# Fitting a nanobody to an aromatic, acid-studded surface

How does a binder grip a surface where oily rings sit beside charged groups? Tyrosines and phenylalanines offer plenty to pack against, but neighbouring glutamates, glutamines and serines need polar partners if they are to give up their water. That is the problem posed by this largely helical site on the Ltp-like HTH region domain-containing protein from Oceanobacillus, a putative host cell surface-exposed lipoprotein.

The target sequence: MSVSQENAIRQAESYLDFSAFSKSGLIEQLEYEGFSKEDATFAVENIEVDWRAQAVLHAESYLDFSGFSRSGLIDQLLYEGHSEADANYAAEQVGL

The starting binder, a 112-residue nanobody: EVQLVESGGGLVQAGGSLRLSCVASGILIDYFKMAWYRQPPGNERDWVATIYFGKTKYADSVKGRFTVSRDNAKNTLYLQMNSLEPEDTATYYCWDSFRDIWGQGTLVTVSS

This is the structural model for those sequences.
């Protein structure tokens, strides 16, 4: 594992400590920070993340901030890059 | 690394409007809670507005007059300020929830 790959993993874990992400959203954030697509993808695919659980955490953080309708919440989770299945699951888990 | 740069401040007459911008680098703002704060001369920094995804919250003193928004394509946070009052005079700061980073601020002066 290269230093570049190790740094990408460390940074991915740092983002996840602060906020929930979809898989594609976390890759996008790493690229925006300056990691290559290859290193960002490597990092996200080499950390053990339950992406369905991330959708639930994302939904919880939204509801902690403000109210949402079920359809509004699902639309937001899809916008963030969560799968339709994970977005629907998250809505169910938070009581919508 | 992470940088926030505010702009758009200036002198404006009471009743006027101004739009502030905060250009971010190092983070994509749509993934983080972002806020505007202001520091009136000689006073502490006060919260103005917060945006988290498409939802917003405002301090009572600015509700109905100020609108926070963002343009994710430009990675820019905005504060539209309408019906400005002399009491709105302050240095306005952009804030991000990741790493607790502040911009350098942009001065808004509202003359009566």
């Amino acid at each position: 594992m290269s230093v570049s790959q190790e740094n990408a993993i460390r940074q991915a874990e740092s983002y996840l400590d602060f906020s929930a992400f979809s898989k594609s959203g976390l890759i996008e954030q790493l690229e925006y920070e300056g990691f290559s697509k290859e290193d960002a993808t490597f990092a996200v695919e080499n950390i053990e993340v339950d992406w369905r659980a991330q959708a639930v955490l994302h939904a919880e953080s939204y509801l902690d901030f403000s109210g949402f309708s079920r359809s509004g919440l699902i639309d937001q989770l899809l916008y963030e890059g969560h799968s339709e299945a994970d977005a629907n699951y998250a809505a169910e888990q938070v009581g919508l | 690394e992470v940088q926030l740069v505010e702009s758009g401040g200036g002198l404006v007459q009471a009743g006027g409007s101004l739009r502030l911008s905060c250009v971010a680098s190092g983070i994509l703002i749509d993934y983080f809670k972002m806020a505007w704060y202001r520091q009136p001369p000689g006073n502490e920094r006060d919260w103005v507005a917060t945006i988290y995804f498409g939802k917003t919250k405002y301090a009572d003193s600015v509700k109905g007059r100020f609108t926070v928004s963002r343009d994710n394509a430009k990675n820019t946070l905005y504060l539209q300020m309408n019906s400005l009052e002399p009491e709105d005079t302050a240095t306005y700061y952009c804030w991000d929830s990741f790493r607790d980073i502040w911009g350098q601020g942009t001065l808004v002066t509202v003359s009566s």

Every structure and binding effect here is inferred by computation, not observed at the bench. Residues are numbered sequentially along each chain, with no antibody numbering scheme. Each round makes one mutation in the template, meaning the best binder so far.

## Round 1: F53Y

Does F53Y favour binding or disfavour it? Neither, the prediction suggests. In the binder's CDR2 loop, F53 rests against target H58, Y62, Q76 and E80. Tyrosine keeps only the Y62 and Q76 contacts, and its hydroxyl finds no hydrogen bond. The missing packing seems to matter little, and the template keeps F53.

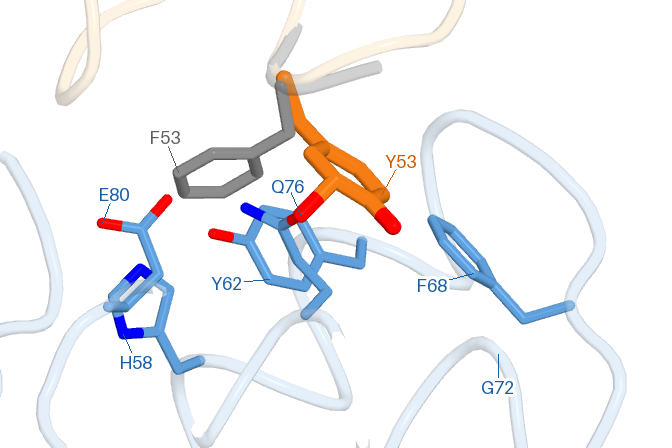
F53Y near target H58, Y62, Q76 and E80, with the old side chain in gray, the new one in orange and target residues in blue. Throughout, dashed lines are the polar contacts of just the one model drawn; the text goes by what most predictions agree on, which may be fewer bonds.

## Round 2: K33M

Would the K33M variant be preferred over the template? No, the two are predicted to bind about equally. K33, in CDR1, only grazes target F65, whereas uncharged methionine settles against the ring. Binder D30 also picks up target Y79, but binder F32 slips off target Q29. These changes may cancel out, and K33 stays.

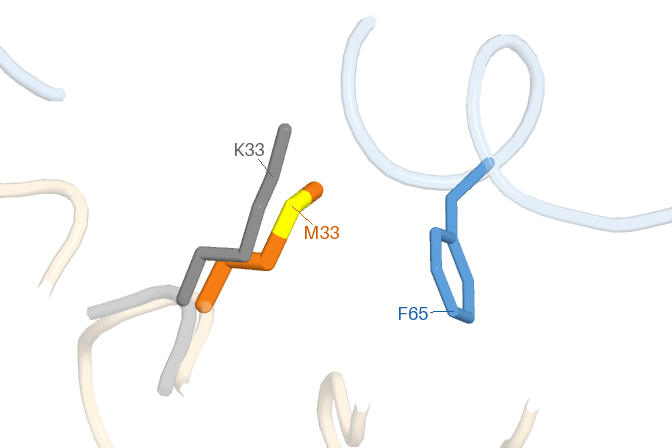
K33M beside target F65.

## Round 3: K57W

Is K57W an improvement? No, it is a predicted regression. K57, in CDR2, lies against target F65 and hydrogen-bonds to that residue's backbone. With tryptophan, the complex cannot be modelled reliably. A rigid double ring is probably a poor substitute for a flexible chain with a polar tip, so lysine remains.

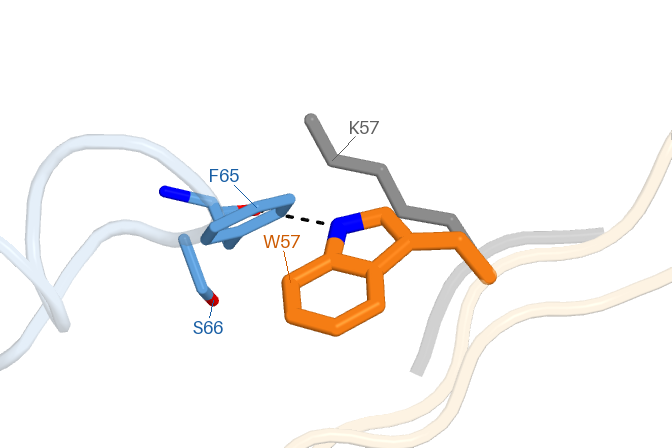
K57W with target F65 and S66.

## Round 4: Y52S

Is Y52S positive, negative or null for affinity? Negative, by the prediction. The CDR2 residue Y52 nestles against target S61, Y62 and F65 and hydrogen-bonds to S61. The serine variant yields no dependable binding geometry. Serine still has a hydroxyl, but presumably lacks the reach and surface to fill this space. Y52 is retained.

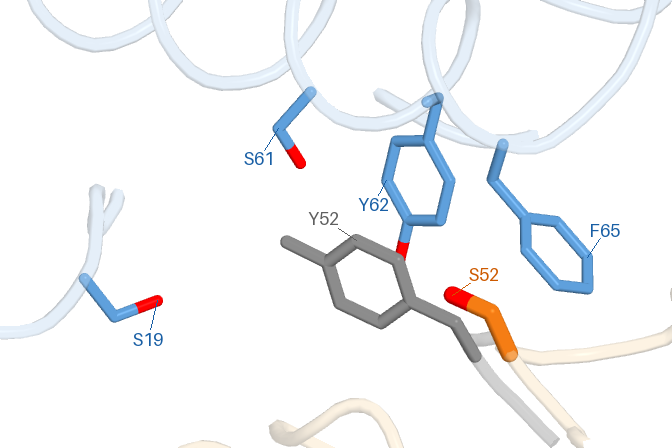
Y52S among target S19, S61, Y62 and F65.

## Round 5: F98Y

Does F98Y help binding or hinder it? It is predicted to help a great deal. In CDR3, F98 packs against target Y15 and F18. Tyrosine preserves that packing and adds hydrogen bonds to target Q11 and S14, so it appears to satisfy both the oily and the polar parts of this patch.

There are losses too: binder R99 gives up its bond to Q11, and binder F32 leaves target Y15 and Q29. The gain evidently outweighs them, and F98Y enters the template.

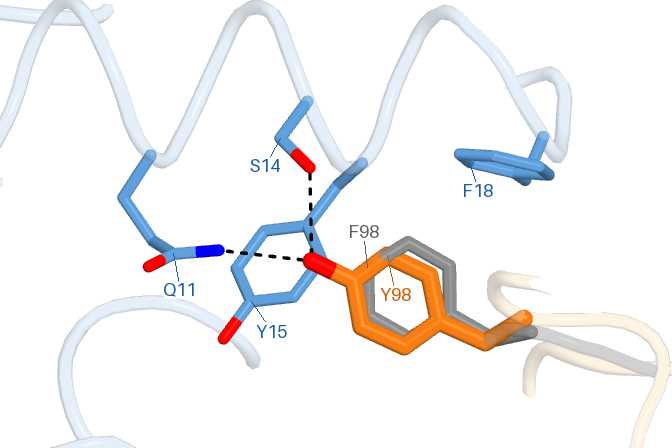
F98Y with target Q11, S14, Y15 and F18.

## Round 6: G26S

Would the G26S variant engage the target better than the template? Yes, it is expected to bind better. In the current template, CDR1's G26 merely brushes target Y15, Q29, Y32 and E33. S26 hydrogen-bonds through its backbone to target Y15 and Q29, while neighbouring binder I27 comes to rest on Y15.

Because the bonds come from the backbone, the benefit may lie in loop shape: serine is less flexible than glycine but still small. G26S is carried forward.

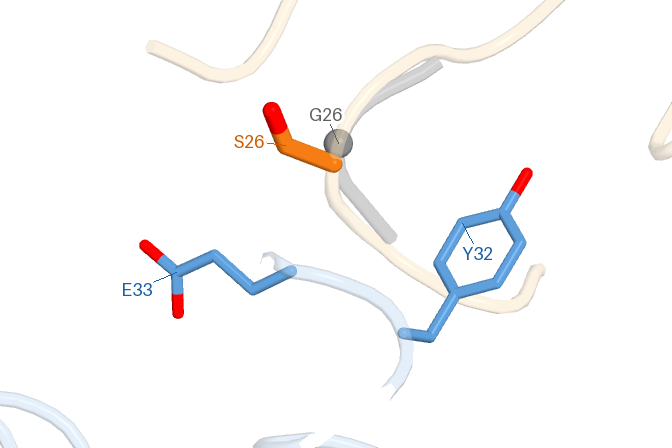
G26S near target Y32 and E33.

## Round 7: G54R

Does G54R improve binding? No, predicted binding is about unchanged. G54, in CDR2, has no lasting contact with the target, and arginine only skims target Q76. Binder Y98 gains some packing on target S14, but the new charge finds no acidic partner. The template keeps its glycine.

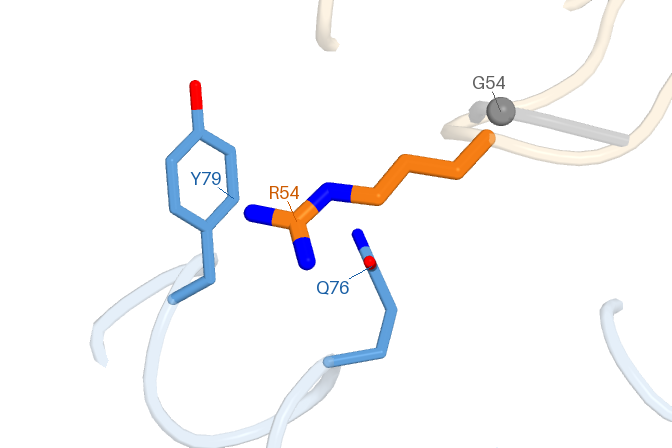
G54R near target Q76 and Y79.

## Round 8: Y98H

How does Y98H rate for affinity? Strongly negative, in the model. Binder Y98 bonds to target Q11 and S14 while packing on Y15 and F18, and with histidine no convincing complex emerges. Its smaller, more polar ring probably provides neither the hydrophobic face that phenylalanine and tyrosine share nor the reach of tyrosine's hydroxyl. Y98 stays.

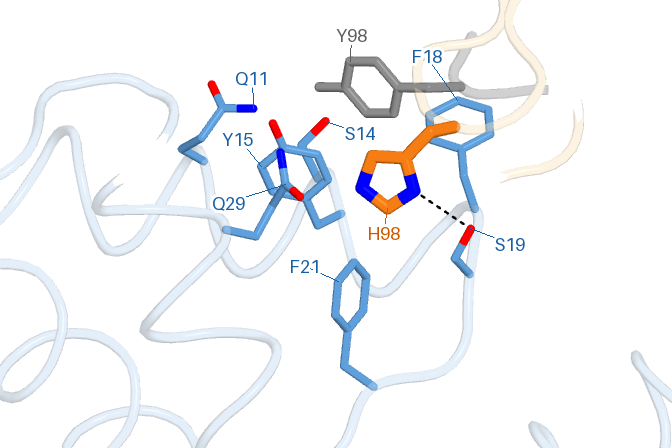
Y98H and its surroundings, including target Q11, S14, Y15 and F18.

## Round 9: Y31I

Does Y31I favour binding or disfavour it? The prediction disfavours it heavily. Y31, in CDR1, covers target F21 and G25, hydrogen-bonds to E28, and bonds through its backbone to S19. Isoleucine holds on to F21 alone. Binder I27 and R99 also lose their packing on target Y15 and F18, respectively. Hydrophobic bulk seems insufficient where a flat ring and a polar tip both have partners, and Y31 is kept.

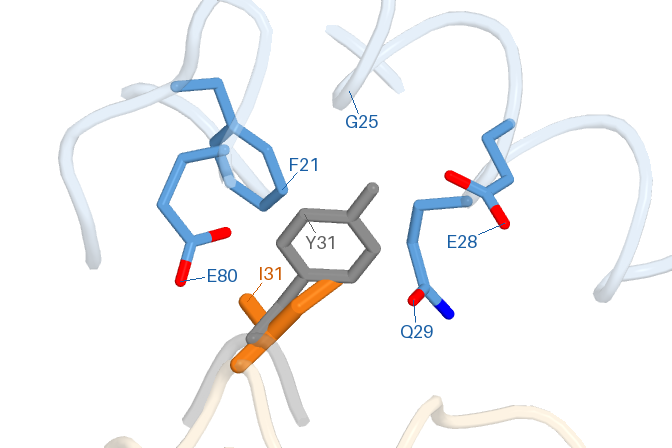
Y31I with target F21, G25, E28, Q29 and E80.

## Round 10: Y52W

Would the Y52W variant be preferred over the template? No, the template is predicted to bind better. Tryptophan still touches target S61 and F65, but loses tyrosine's packing on Y62 and its bond to S61. Elsewhere, binder D30 gains target Y79, and binder S26 loses its bond to target Y15. With serine also faring worse, this CDR2 position seems to depend on fit more than sheer size. Y52 remains.

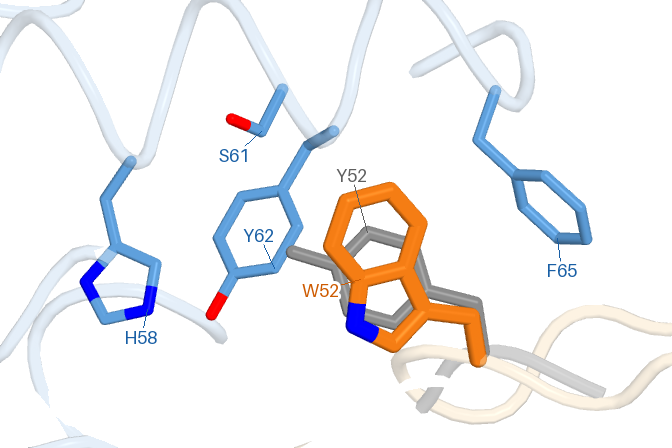
Y52W against target H58, S61, Y62 and F65.

## Round 11: K57R

Does K57R represent an improvement? No, it is computed to be a large step backward. Arginine keeps the positive charge of binder K57, which packs on target F65 and bonds to its backbone, yet the variant has no trustworthy pose. Charge alone is apparently not enough. Arginine's broad, flat end may not fit where lysine's compact amine does, so K57 stays.

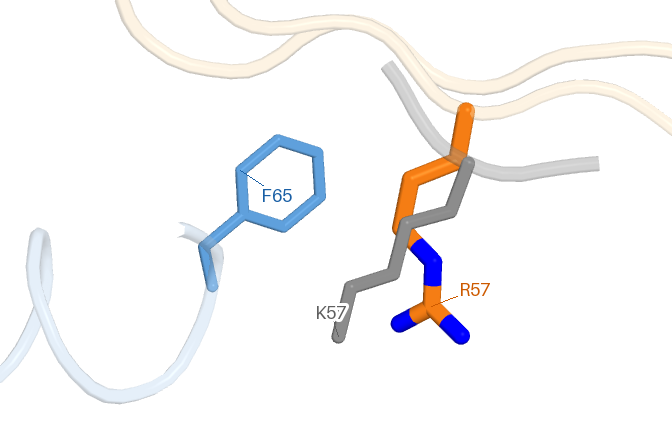
K57R beside target F65.

## Round 12: Y52F

Is Y52F positive, negative or null for affinity? Null, most likely, going by the prediction. Phenylalanine keeps tyrosine's packing on target S61, Y62 and F65. The hydrogen bond to S61 disappears, as does binder S26's bond to target Y15, at little apparent cost. Set beside serine and tryptophan, this suggests that the six-membered ring matters more than the hydroxyl. The template is unchanged.

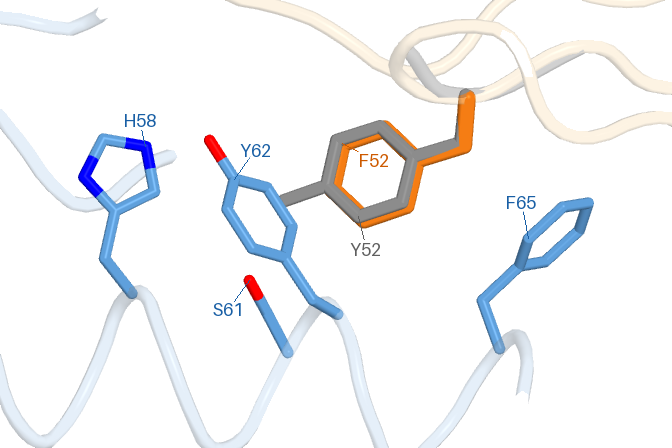
Y52F against target H58, S61, Y62 and F65.

## Round 13: S26R

Does S26R help binding or hinder it? It is predicted to hinder it severely. The backbone of binder S26 bonds to target Y15 and Q29, and the arginine variant cannot be placed with confidence. One plausible reading is that CDR1 approaches too closely here to accommodate a long side chain, even with the acidic target E33 nearby. S26 is retained.

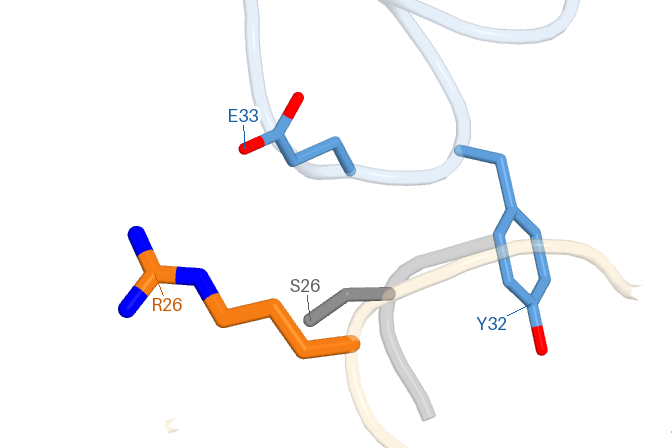
S26R, with the variant laid onto the earlier design's pose, near target Y32 and E33.

## Round 14: F32Y

Would the F32Y variant be the better binder? No, the model prefers the template by a wide margin. Binder F32, in CDR1, sits against target Y15, S19 and F21, and adding a hydroxyl leaves no credible pose. The extra oxygen may be crowded, or buried without a partner. The same chemical change was favourable at binder position 98, where it found hydrogen bonds. F32 stays.

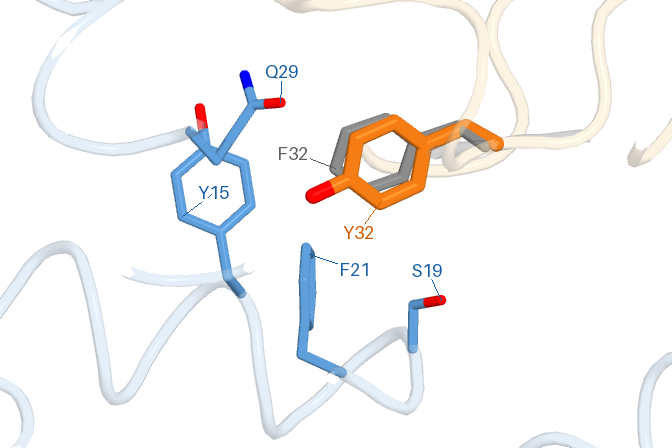
The binder's F32Y among target Y15, S19, F21 and Q29.

## Round 15: D30R

Is D30R an improvement? Yes, a predicted improvement. D30, in CDR1, puts a negative charge close to target E80. Arginine turns that likely repulsion into a salt bridge and also lies against target Y79. Binder F53 gains packing on target F65, while binder I27 and K55 lose target Y15 and F68, respectively. Matching the charge is the most plausible source of the gain, and D30R joins the template.

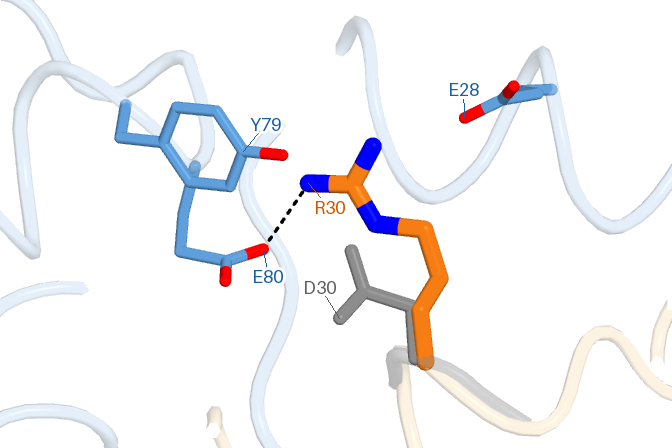
D30R with target E28, Y79 and E80.

## Round 16: F53S

How does F53S rate for affinity? About null, as computed. Binder F53 now contacts target Y62, F65, F68 and Q76, and serine retains just Y62 and Q76. Other binder residues may compensate: K55 reaches target F68, Y31 reaches E80, and R30 bonds to the backbone of Y79, although L28 lets go of Q29. As with tyrosine, the position looks tolerant. The template keeps F53.

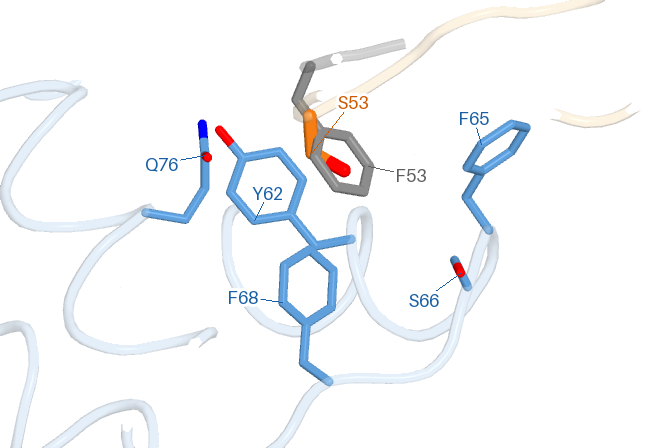
F53S near target Y62, F65, S66, F68 and Q76.

## Round 17: G54R

Does G54R favour binding or disfavour it, now that the template carries R30? It is predicted to disfavour it. Where glycine makes no steady contact, arginine just grazes target D75.

The larger changes are in and around CDR1. Binder R30 gains a salt bridge to target E28 and a bond to Y79's backbone, and binder A24 bonds to target Y32. However, binder S26 loses its bond to target Y15, and binder Y31 and F32 both leave target S19. These contacts do not clearly explain why a once neutral mutation now costs something. G54 stays.

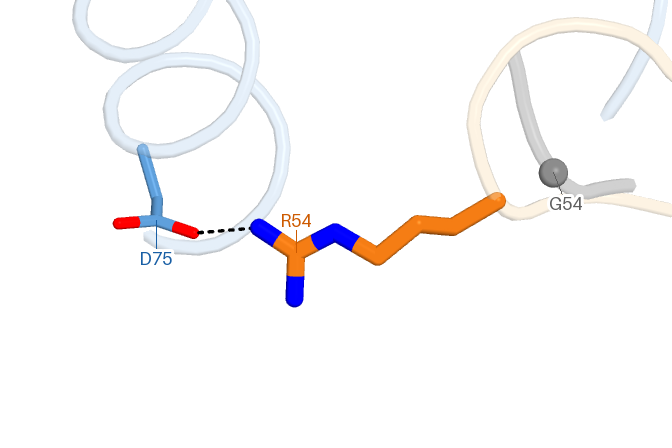
G54R near target D75.

## Round 18: K55A

Would the K55A variant be preferred over the template? No, it is expected to bind less well. K55, in CDR2, stretches across target F65 and S66, while alanine reaches only F65. Binder F53, R99 and S26 lose contacts with target F65, F18 and Y15, respectively. New hydrogen bonds from binder A24 to target Y32 and from binder R30 to target Y79 do not seem to compensate. Lysine's long chain probably serves as packing surface, and it is kept.

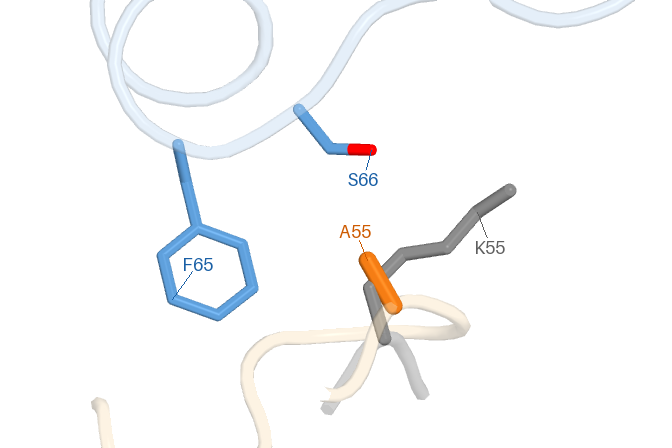
K55A beside target F65 and S66.

## Round 19: K57Y

Does K57Y improve binding? No, it is a large predicted regression. Tyrosine makes no persistent target contact, forfeiting lysine's packing and backbone bond at target F65. The interface also shifts: binder A24, F32 and F53 pick up target Y32, F18 and H58, while binder S26, R30 and Y31 lose contacts with target Y15, Y79 and E28. Like tryptophan and arginine, tyrosine seems unable to reproduce lysine's slender fit. K57 remains.

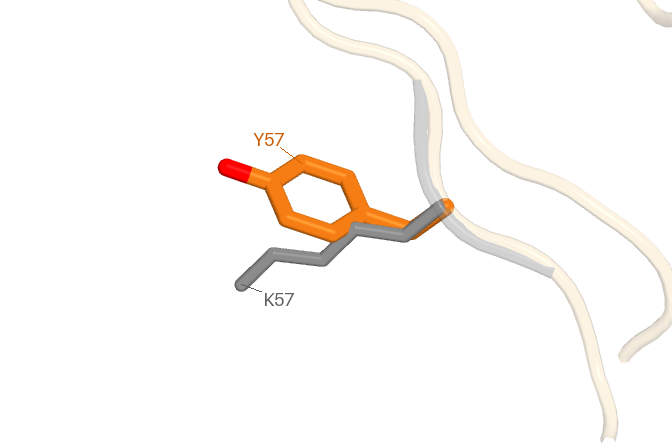
K57Y, with the old binder laid onto the new pose and no target residue close enough to be drawn.

## What this target wants from a binder

The best design is the template from round 15, carrying G26S+D30R+F98Y. Its modelled interface is confident, and it is predicted to bind far better than the starting nanobody.

Its sequence: EVQLVESGGGLVQAGGSLRLSCVASSILIRYFKMAWYRQPPGNERDWVATIYFGKTKYADSVKGRFTVSRDNAKNTLYLQMNSLEPEDTATYYCWDSYRDIWGQGTLVTVSS

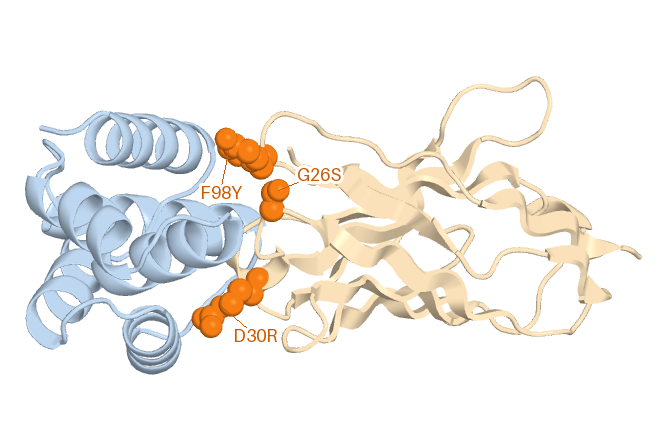
The whole final complex, with the target in pale blue, the binder in pale orange and the side chains that differ from the start as orange spheres.

The predictions favour aromatic rings on the target's aromatic patches, with hydroxyls where they can find partners. Binder position 98 does best with tyrosine, which covers target Y15 and F18 and bonds to Q11 and S14. Binder position 31 likewise suits tyrosine, spanning target F21 and E28. Binder position 32 prefers phenylalanine against target Y15, S19 and F21, while position 52 accepts either ring against target S61, Y62 and F65.

Around those rings, the models favour a small serine at binder position 26, an arginine at 30 facing target E80, and lysines at 55 and 57 along target F65. Binder L28 and framework N75 also contact the target, but were never varied. Binder positions 33 and 53 tolerate the changes tried.

The predictions argue against an acid facing target E80, and against adding arginine simply because the target is acidic: it brings no benefit at binder positions 26, 54 or 57. They also disfavour swapping the binder's K57 for a ring, shortening its K55 to alanine, or replacing its well-seated rings at 31, 52 and 98 with side chains of a different size or shape.